# Editing a nanobody against a DUF7553 family protein

The target is a DUF7553 family protein from Halobacteria, possibly a single domain of it: MEQERLDRARQELQWASEHADAHVRTQLESLEGGLFEEEEGTITKDDPGPKVDRVVEVMEKLDELEGEADHPDVAERIGSASDLLEAYLKNHPEDA

The starting nanobody, numbered sequentially like the target: QVQLQESGGGLVQAGGSLTLSCAVSGLTSSPFTVGWFRQAPGKEREFVAAIRWLTGGAYYTDSVKGRFTISRDNAKNTVFLQMNSLKPEDTAVYYCAADFGGVSSLKTGEGKYDYWGQGTQVTVSS

Predicted starting complex, target first:
């Protein structure tokens, strides 16, 4: 479901940030915070999730970071997160 | 059944231009990523460019940056590779490939892509 895709995307980003060098890690942490922790983690049980425009912006930055990561495993997790966010958006067709 | 068909290949003089097309048919949903790879005789197939369908974000291998442009036309389910300033080392069979979210892998890796076209020959004469 959509929430499961968001949860997995967050897990991939957290793993990537924990294993990335400082440059990539700082950007990943900023992207994760901006996407999932807006207004101090206000995602609730009836939460519609992050806005499409925000998800698209994060995906664009993640796809760029995939090419900057030094370690292949980090790059793969970044790519996985971006793919999961795209899958999430395909179930929110309003702005896609 | 998803099918990919490349077109637009041919013989061109160095410094010339070609536009390759990849028509994606049999869709039940849009692809996640469409990529172009190429294989010169006696060499391994290599990544050229990819585009993320939803965002239009484009990525290139270093040797083609500034010369090649990947784009898409959502209405026609077609991806294009505009190749300018062609060099003899660009001679190869060019393949398009599509990812429908089945394998989490690098966009530069062949393993990410579920479906492949048959290829189109590009020959750049000096």
């Amino acid at each position: 479901m959509e929430q499961e895709r968001l949860d997995r995307a967050r897990q991939e980003l957290q793993w990537a940030s924990e294993h990335a060098d400082a440059h990539v890690r700082t950007q990943l942490e900023s992207l994760e915070g901006g996407l999932f922790e807006e207004e101090e983690g206000t995602i609730t049980k009836d939460d519609p999730g992050p806005k499409v425009d925000r998800v698209v912006e994060v995906m664009e930055k993640l796809d760029e970071l995939e090419g900057e990561a030094d370690h292949p495993d980090v790059a793969e997790r970044i790519g996985s997160a971006s793919d999961l966010l795209e899958a999430y958006l395909k179930n929110h067709p309003e702005d896609a | 059944q998803v099918q990919l068909q490349e077109s637009g290949g041919g013989l061109v003089q160095a410094g010339g231009s070609l536009t390759l097309s990849c028509a994606v048919s049999g869709l039940t949903s849009s692809p996640f990523t469409v990529g172009w790879f190429r294989q010169a005789p006696g060499k391994e197939r290599e990544f050229v460019a990819a585009i993320r369908w939803l965002t239009g974000g484009a990525y290139y291998t270093d040797s083609v940056k500034g010369r090649f442009t990947i784009s898409r036309d959502n209405a026609k389910n077609t991806v294009f590779l505009q190749m300018n300033s062609l060099k003899p080392e660009d001679t190869a069979v060019y393949y398009c490939a599509a990812d429908f979210g089945g394998v989490s892998s690098l966009k530069t890796g062949e393993g990410k892509y579920d479906y492949w076209g048959q290829g189109t020959q590009v020959t750049v004469s000096s």

Every structure and binding outcome here comes from computation, and none has been measured.

## Round 1: Phe32Leu, Arg52Trp, Ser104Gly

What happens when the nanobody takes Phe32Leu in CDR1, Arg52Trp in CDR2 and Ser104Gly in CDR3?

The modelled interaction gets much weaker, and no reliable pose emerges. Originally, Phe32 rests against the target's Asp83, Glu86, Ala87 and Lys90, Arg52 forms salt bridges to Asp63, Asp83 and Glu86, and Ser104 hydrogen-bonds to Ser80. Tryptophan cannot replace that positive charge, though any of the edits could be responsible.

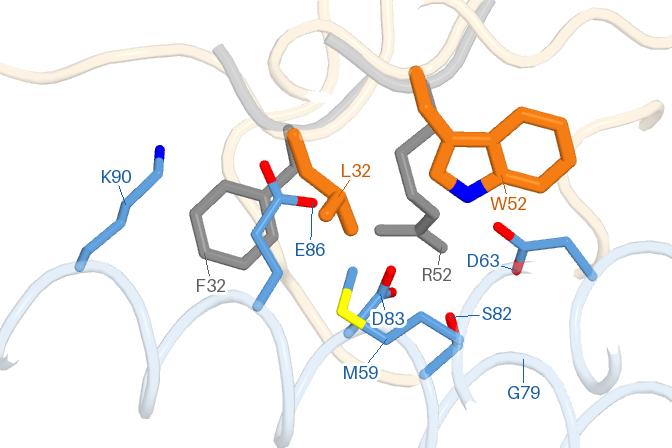
Arg52Trp and Phe32Leu on the earlier pose, with old side chains gray, new ones orange and target residues, including Asp63, Asp83 and Glu86, blue. In every panel, a dashed line is a polar contact in that particular model; only those that persist from model to model count as bonds in the text.

## Round 2: Ser30Gln, Arg52His, Lys107Met

How does the starting design respond to Ser30Gln in CDR1, Arg52His in CDR2 and Lys107Met in CDR3?

Predicted affinity falls sharply, leaving the placement uncertain. Ser30 normally hydrogen-bonds to the target's Lys90, and Lys107 pairs with its Glu66. Histidine is shorter than arginine and mostly neutral, so it plausibly fails to bridge the acids around Arg52, but its effect is not isolated.

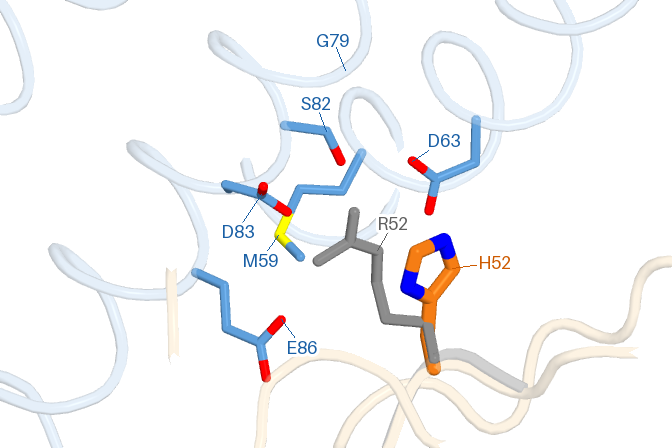
Arg52His on the earlier pose, near target Asp63, Asp83 and Glu86.

## Round 3: Ser29Ile, Gly57Val, Lys107Leu

What comes of combining Ser29Ile in CDR1, Gly57Val in CDR2 and Lys107Leu in CDR3?

The modelled interaction gets stronger, making this the best design so far. Val57 lies against the target's Asp63 and Glu64, where glycine had no lasting contact, while position 29 still has none. Leu107 keeps the packing on Glu66 but gives up lysine's salt bridge and hydrogen bonds.

Nearby, the binder's Arg52 leaves Met59 and Ser82 and picks up a salt bridge to Glu66, and its Thr55 and Tyr59 gain hydrogen bonds to Asp63. Added packing and rearranged polar contacts may both help, so no single edit earns the credit.

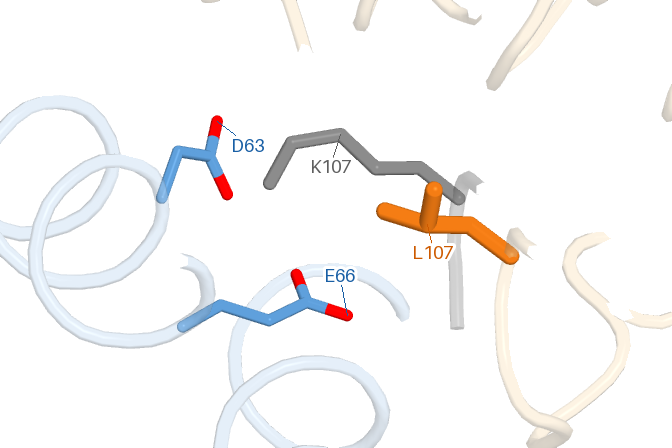
Lys107Leu beside target Asp63 and Glu66.

## Round 4: Phe32Tyr, Val57Ala, Leu106Arg, Leu107Val

Building on round 3, what do Phe32Tyr, Val57Ala, Leu106Arg and Leu107Val do?

They are expected to reduce affinity greatly, and the complex cannot be placed with confidence. All alter packing residues, including CDR3's Leu106, which covers the target's Pro72, Ala75 and Glu76. Shrinking positions 57 and 107 may cost contact surface, but the effects cannot be separated.

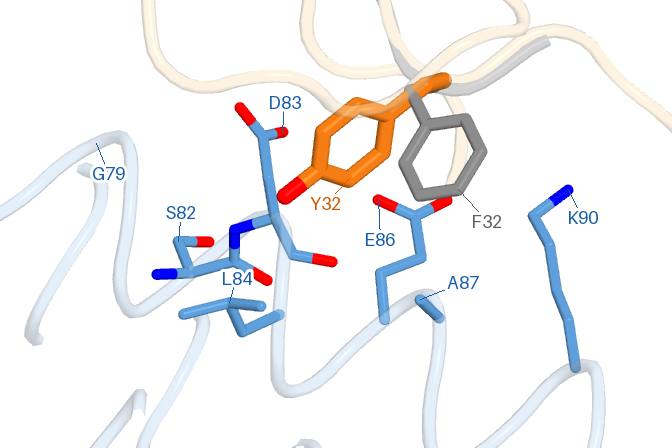
Phe32Tyr on the earlier pose, near target Asp83, Glu86, Ala87 and Lys90.

## Round 5: Val57Lys

How does Val57Lys, alone in CDR2, affect the design?

The modelled interaction weakens drastically, with no dependable pose. Valine sits against the target's Asp63 and Glu64, so a positive charge might seem a natural partner. The result suggests that a compact side chain fits here better than a long, flexible one, even with complementary charge.

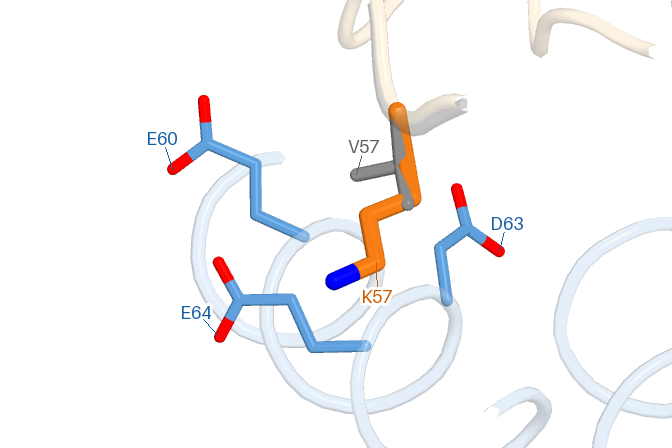
Val57Lys on the earlier pose, near target Glu60, Asp63 and Glu64.

## Round 6: Phe32Tyr, Val103Arg, Ser105Leu

What follows from pairing Phe32Tyr with Val103Arg and Ser105Leu in CDR3?

A large loss of affinity is predicted, and the nanobody binds in a different modelled pose. Tyr32 keeps none of phenylalanine's packing, Arg103 loses valine's light touch on the target's Asp83, and Leu105 grazes Arg77 where serine grazed Glu76. Tyrosine's hydroxyl or arginine's bulk may be incompatible with the earlier arrangement.

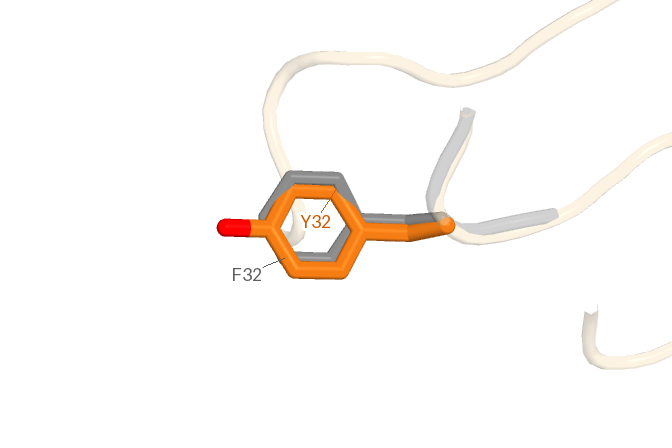
Phe32Tyr with the old binder laid onto the new pose, and no target residue near enough to draw.

## Round 7: Leu106Lys

What is the effect of Leu106Lys by itself in CDR3?

The modelled interaction is essentially unchanged, and leucine stays. Lysine still lies against the target's Pro72 and Glu76, though it loses Ala75 and gains no salt bridge. Its hydrocarbon stem probably does much of leucine's job.

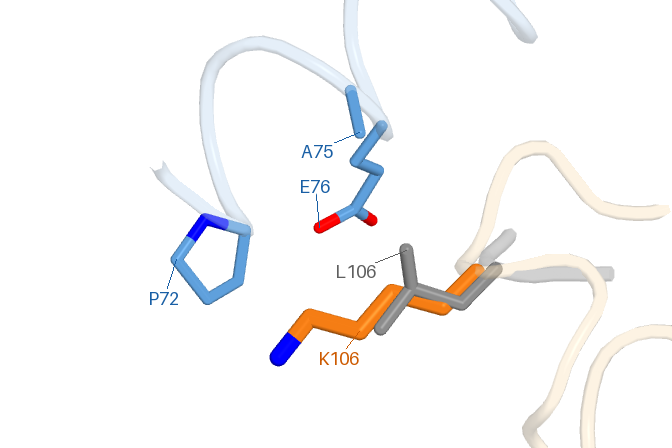
Leu106Lys beside target Pro72, Ala75 and Glu76.

## Round 8: Ser105Leu

And what does Ser105Leu do on its own?

Predicted affinity holds about level, so the edit is not kept. Serine and leucine alike only brush the target's Glu76, leaving the larger side chain little to bury. This suggests that the other edits drove the loss in round 6.

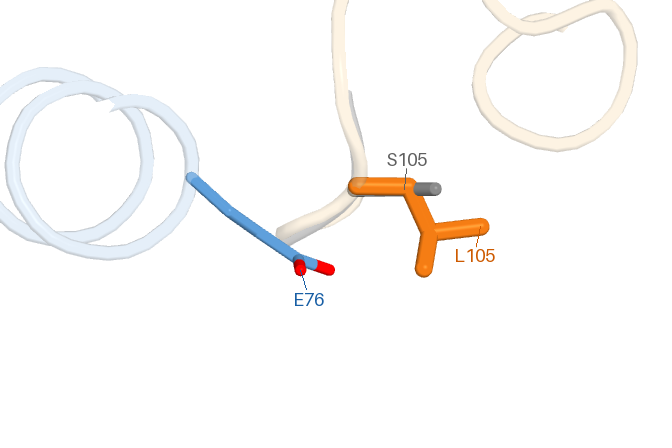
Ser105Leu beside target Glu76.

## Round 9: Phe32Trp

How does the design fare with Phe32Trp as the only edit?

It is expected to reduce affinity severely, and no trustworthy pose is found. Phenylalanine lies along a target helix, against Asp83, Glu86, Ala87 and Lys90. Tryptophan is also aromatic, but its larger ring system fails to substitute, which suggests that precise shape matters here.

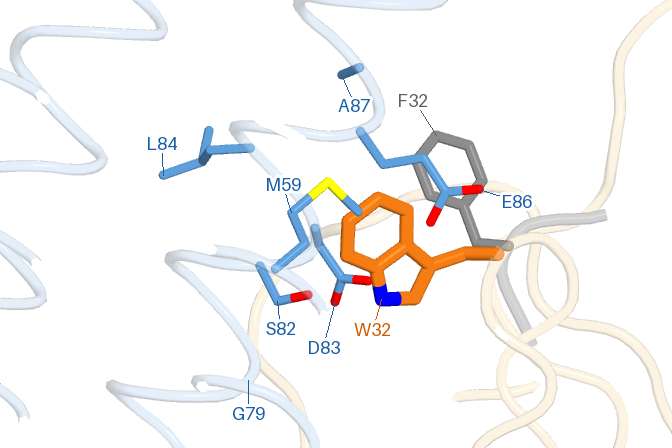
Phe32Trp on the earlier pose, near target Asp83, Glu86 and Ala87.

## Round 10: Phe32Leu, Thr55Lys, Val103Ile, Ser105His

What results from Phe32Leu in CDR1, Thr55Lys in CDR2, and Val103Ile and Ser105His in CDR3?

The modelled interaction becomes far weaker, without a settled pose. Thr55 normally nestles against the target's Met59, Glu60 and Asp63 and hydrogen-bonds to Asp63, a spot that lysine may crowd. Losing the Phe32 ring is another candidate cause, whereas positions 103 and 105 had little contact to lose.

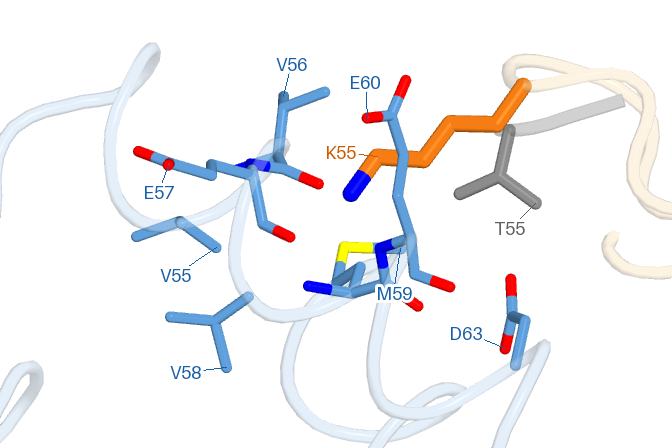
Thr55Lys on the earlier pose, near target Met59, Glu60 and Asp63.

## Round 11: Arg52Asn, Ser105Lys, Leu106Lys, Leu107Arg

What if Arg52Asn in CDR2 accompanies Ser105Lys, Leu106Lys and Leu107Arg in CDR3?

Expected affinity drops steeply, and the binding position becomes unclear. Short, neutral asparagine cannot reproduce Arg52's salt bridges to the target's Asp63, Glu66 and Asp83, and the new CDR3 charges do not rescue the design. Since Leu106Lys alone was tolerated, suspicion falls on the other edits, especially the loss of Arg52.

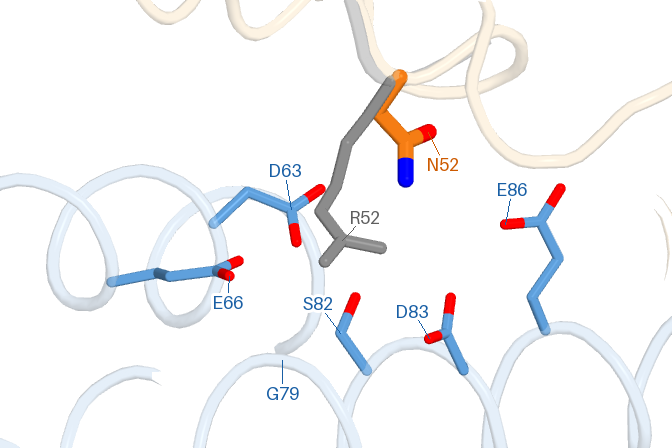
Arg52Asn on the earlier pose, near target Asp63, Glu66 and Asp83.

## Round 12: Ala58Thr

What does the single CDR2 edit Ala58Thr bring?

It is expected to enhance affinity, and it joins the round 3 edits in the best design so far. Neither alanine nor threonine holds a contact with the target, so contacts do not explain the gain. Threonine favors extended backbones and might steady the neighboring Val57 and Tyr59.

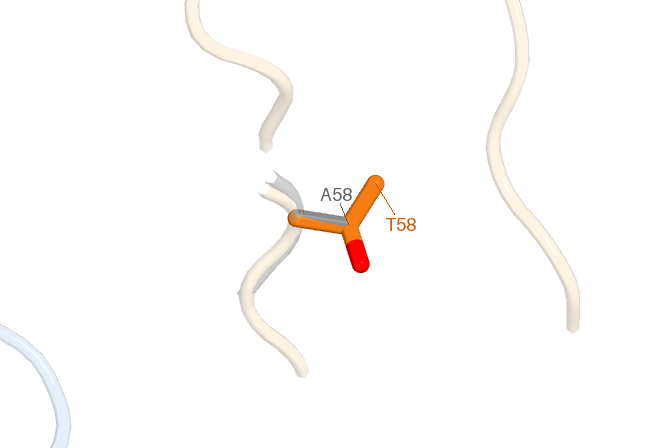
Ala58Thr, with no target residue near enough to draw.

## Round 13: Phe32Leu, Thr55Ile, Tyr59Ile

With Thr58 in place, what do Phe32Leu, Thr55Ile and Tyr59Ile do?

The modelled interaction gets much weaker, and the pose shifts. Leu32 only skims the target's Glu86 and Lys90. Ile55 meets Val56 and Met59 but lacks threonine's hydrogen bond to Asp63. Ile59 rests on Asp63 and Glu64, without tyrosine's bond to the Asp63 backbone.

The binder's Arg52 trades Glu66 for Glu86 and regains Met59 and Ser82, while its Ser30 loses the backbone bond to Lys90 and its Leu54 leaves Met59. The new contacts apparently cannot make up for those lost.

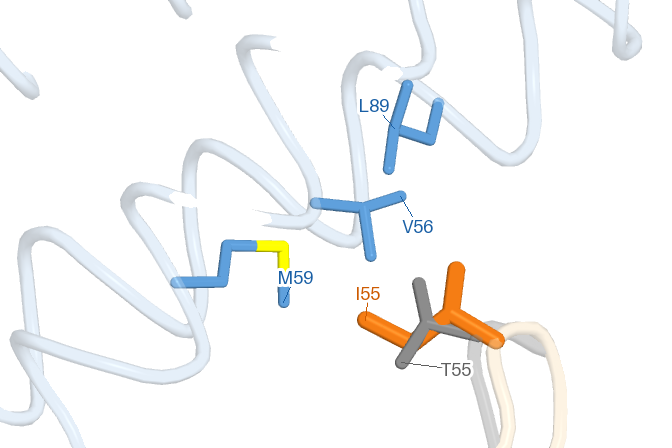
Thr55Ile near target Val56, Met59 and Leu89, with the old binder laid onto the new pose.

## Round 14: Val34Met, Phe100Leu, Gly101Gln, Gly109Ser

What comes of Val34Met in CDR1 with Phe100Leu, Gly101Gln and Gly109Ser in CDR3?

Together they strengthen the modelled interaction, and all are carried into the best design so far. None of these positions has a steady target contact before or after, so any explanation is speculative. Replacing glycines may stiffen CDR3, and the other edits may adjust the nanobody's internal packing.

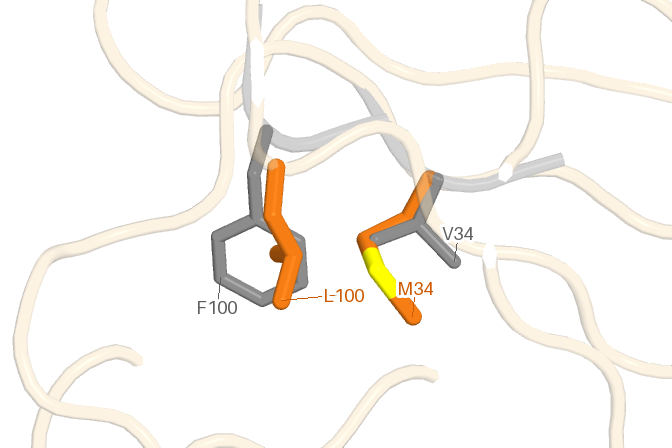
Val34Met and Phe100Leu, with no target residue near enough to draw.

## Round 15: Thr33Gly, Leu106Pro, Leu107Pro

How does that design respond to Thr33Gly in CDR1 with Leu106Pro and Leu107Pro in CDR3?

Predicted affinity declines heavily, and no convincing pose remains. Thr33 only grazes the target's Asp83, but Leu106 covers Pro72, Ala75 and Glu76, and Leu107 rests on Glu66. Consecutive prolines shorten those side chains and restrict the backbone, possibly distorting the loop, though the glycine could also contribute.

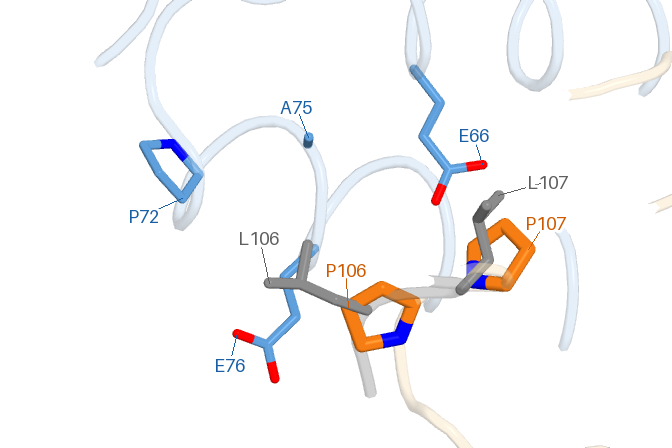
Leu106Pro and Leu107Pro with target Glu66, Pro72, Ala75 and Glu76.

## Round 16: Tyr59Ser, Ser104His, Leu107Gln

What is the result of Tyr59Ser in CDR2 with Ser104His and Leu107Gln in CDR3?

This set is expected to reduce affinity substantially. Ser59 loses tyrosine's hydrogen bond to the target's Asp63 backbone and its packing on Glu66 and Gly67. His104 contacts Ser80 and Leu84 but drops the hydrogen bond to Ser80. Gln107 hardly reaches Glu66, and the binder's Leu106 slips off Pro72. These losses probably outweigh what histidine adds.

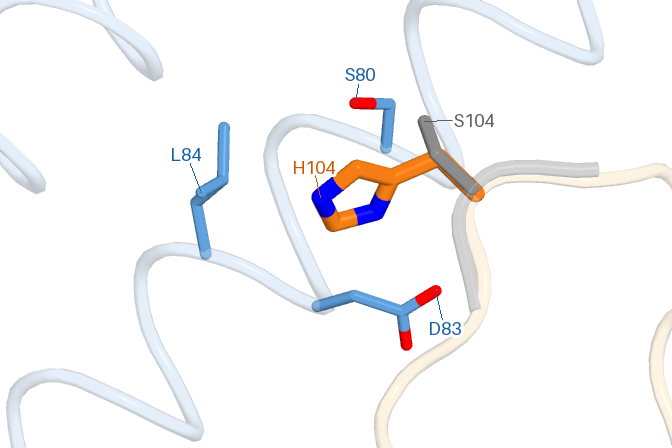
Ser104His beside target Ser80, Asp83 and Leu84.

## Round 17: Leu54Thr, Tyr59Gly, Gly102Met, Ser104Thr

What happens with Leu54Thr and Tyr59Gly in CDR2 plus Gly102Met and Ser104Thr in CDR3?

The modelled interaction ends up far weaker. Thr54 keeps leucine's contacts with the target's Met59 and Glu86 and adds a hydrogen bond to Glu86. Met102 lies against Asp83 and Leu84, where glycine only brushed Asp83. However, Gly59 loses all of tyrosine's contacts, and Thr104 touches Ser80 without hydrogen-bonding. As in round 16, the Tyr59 and Ser104 interactions vanish together, so either could matter.

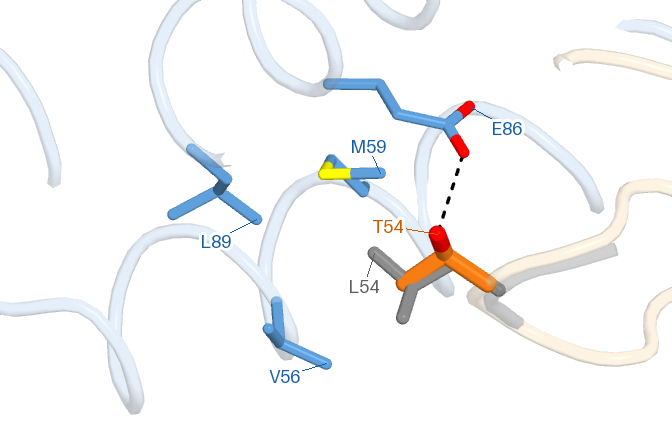
Leu54Thr near target Val56, Met59, Glu86 and Leu89.

## Round 18: Val57Glu

What does Val57Glu do alone in CDR2?

A steep fall in affinity is predicted, with no well-defined pose. Glutamate puts a negative charge where valine meets the target's Asp63 and Glu64, so repulsion is plausible. Because lysine also fared poorly here, the broader inference is that long, charged side chains of either sign are a poor fit.

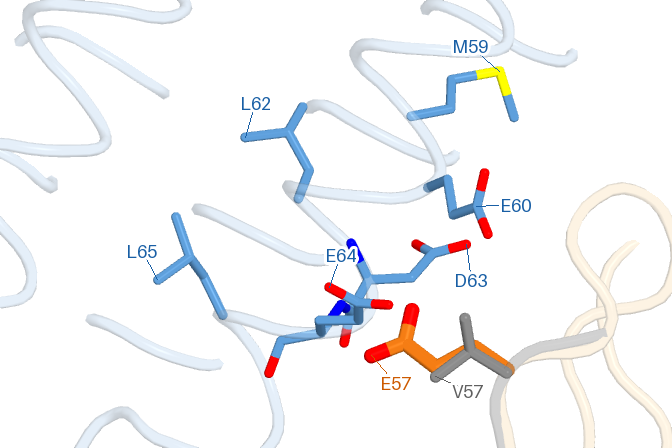
Val57Glu on the earlier pose, near target Glu60, Asp63 and Glu64.

## Round 19: Lys112Tyr

How does Lys112Tyr, alone in CDR3, change the picture?

The modelled interaction weakens greatly, and the pose can no longer be assigned reliably. Lys112 forms a salt bridge with the target's Asp83, which neutral tyrosine cannot do. The binder's own Asp99 also lies near Asp83, so lysine may additionally offset repulsion between those acids.

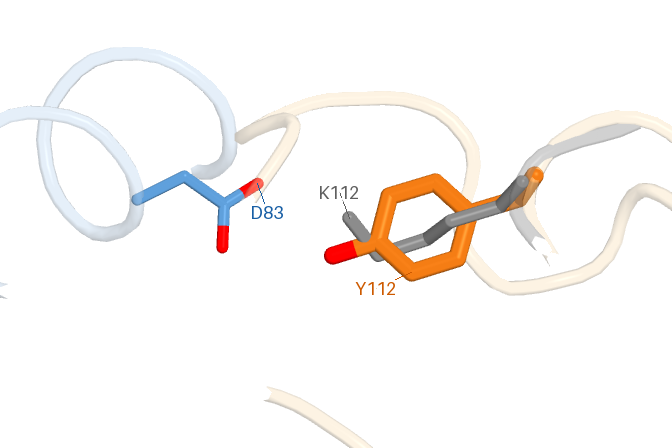
Lys112Tyr on the earlier pose, near target Asp83.

## The resulting design

The overall best is the round 14 design, carrying Ser29Ile, Val34Met, Gly57Val, Ala58Thr, Phe100Leu, Gly101Gln, Lys107Leu and Gly109Ser. Its modelled interaction is far stronger than the starting one, and its interface is predicted with confidence.

Its sequence is: QVQLQESGGGLVQAGGSLTLSCAVSGLTISPFTMGWFRQAPGKEREFVAAIRWLTGVTYYTDSVKGRFTISRDNAKNTVFLQMNSLKPEDTAVYYCAADLQGVSSLLTSEGKYDYWGQGTQVTVSS

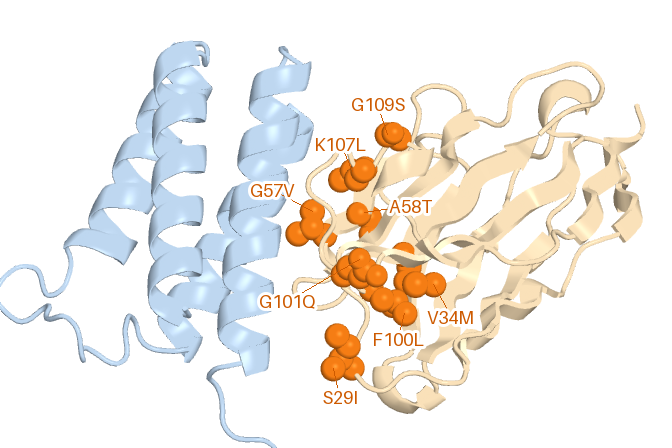
The whole final complex, with the target pale blue, the binder pale orange and side chains that differ from the start as orange spheres.

## What this target wants from a binder

On this acidic, helical surface, the predictions favor precisely placed positive charges: the binder's Arg52 among the target's Asp63, Glu66 and Asp83, and its Lys112 at Asp83. Around these, they favor phenylalanine at 32, compact valine at 57, and hydrocarbon packing from Leu54, Leu106 and Leu107, with lysine tolerated at 106.

They also favor keeping the hydrogen bonds from the binder's Ser30 to Lys90, Thr55 and Tyr59 to Asp63, and Ser104 to Ser80. The evidence for these, as for Arg52, Leu54 and Leu107, comes only from combined edits. Positions away from the contacts are worth exploring too, as Ala58Thr shows.

The predictions argue most directly against tryptophan at 32, lysine or glutamate at 57, and tyrosine at 112. With less certainty, they discourage any other replacement of Phe32, prolines at 106 and 107, and adding positive charge simply because the target is acidic.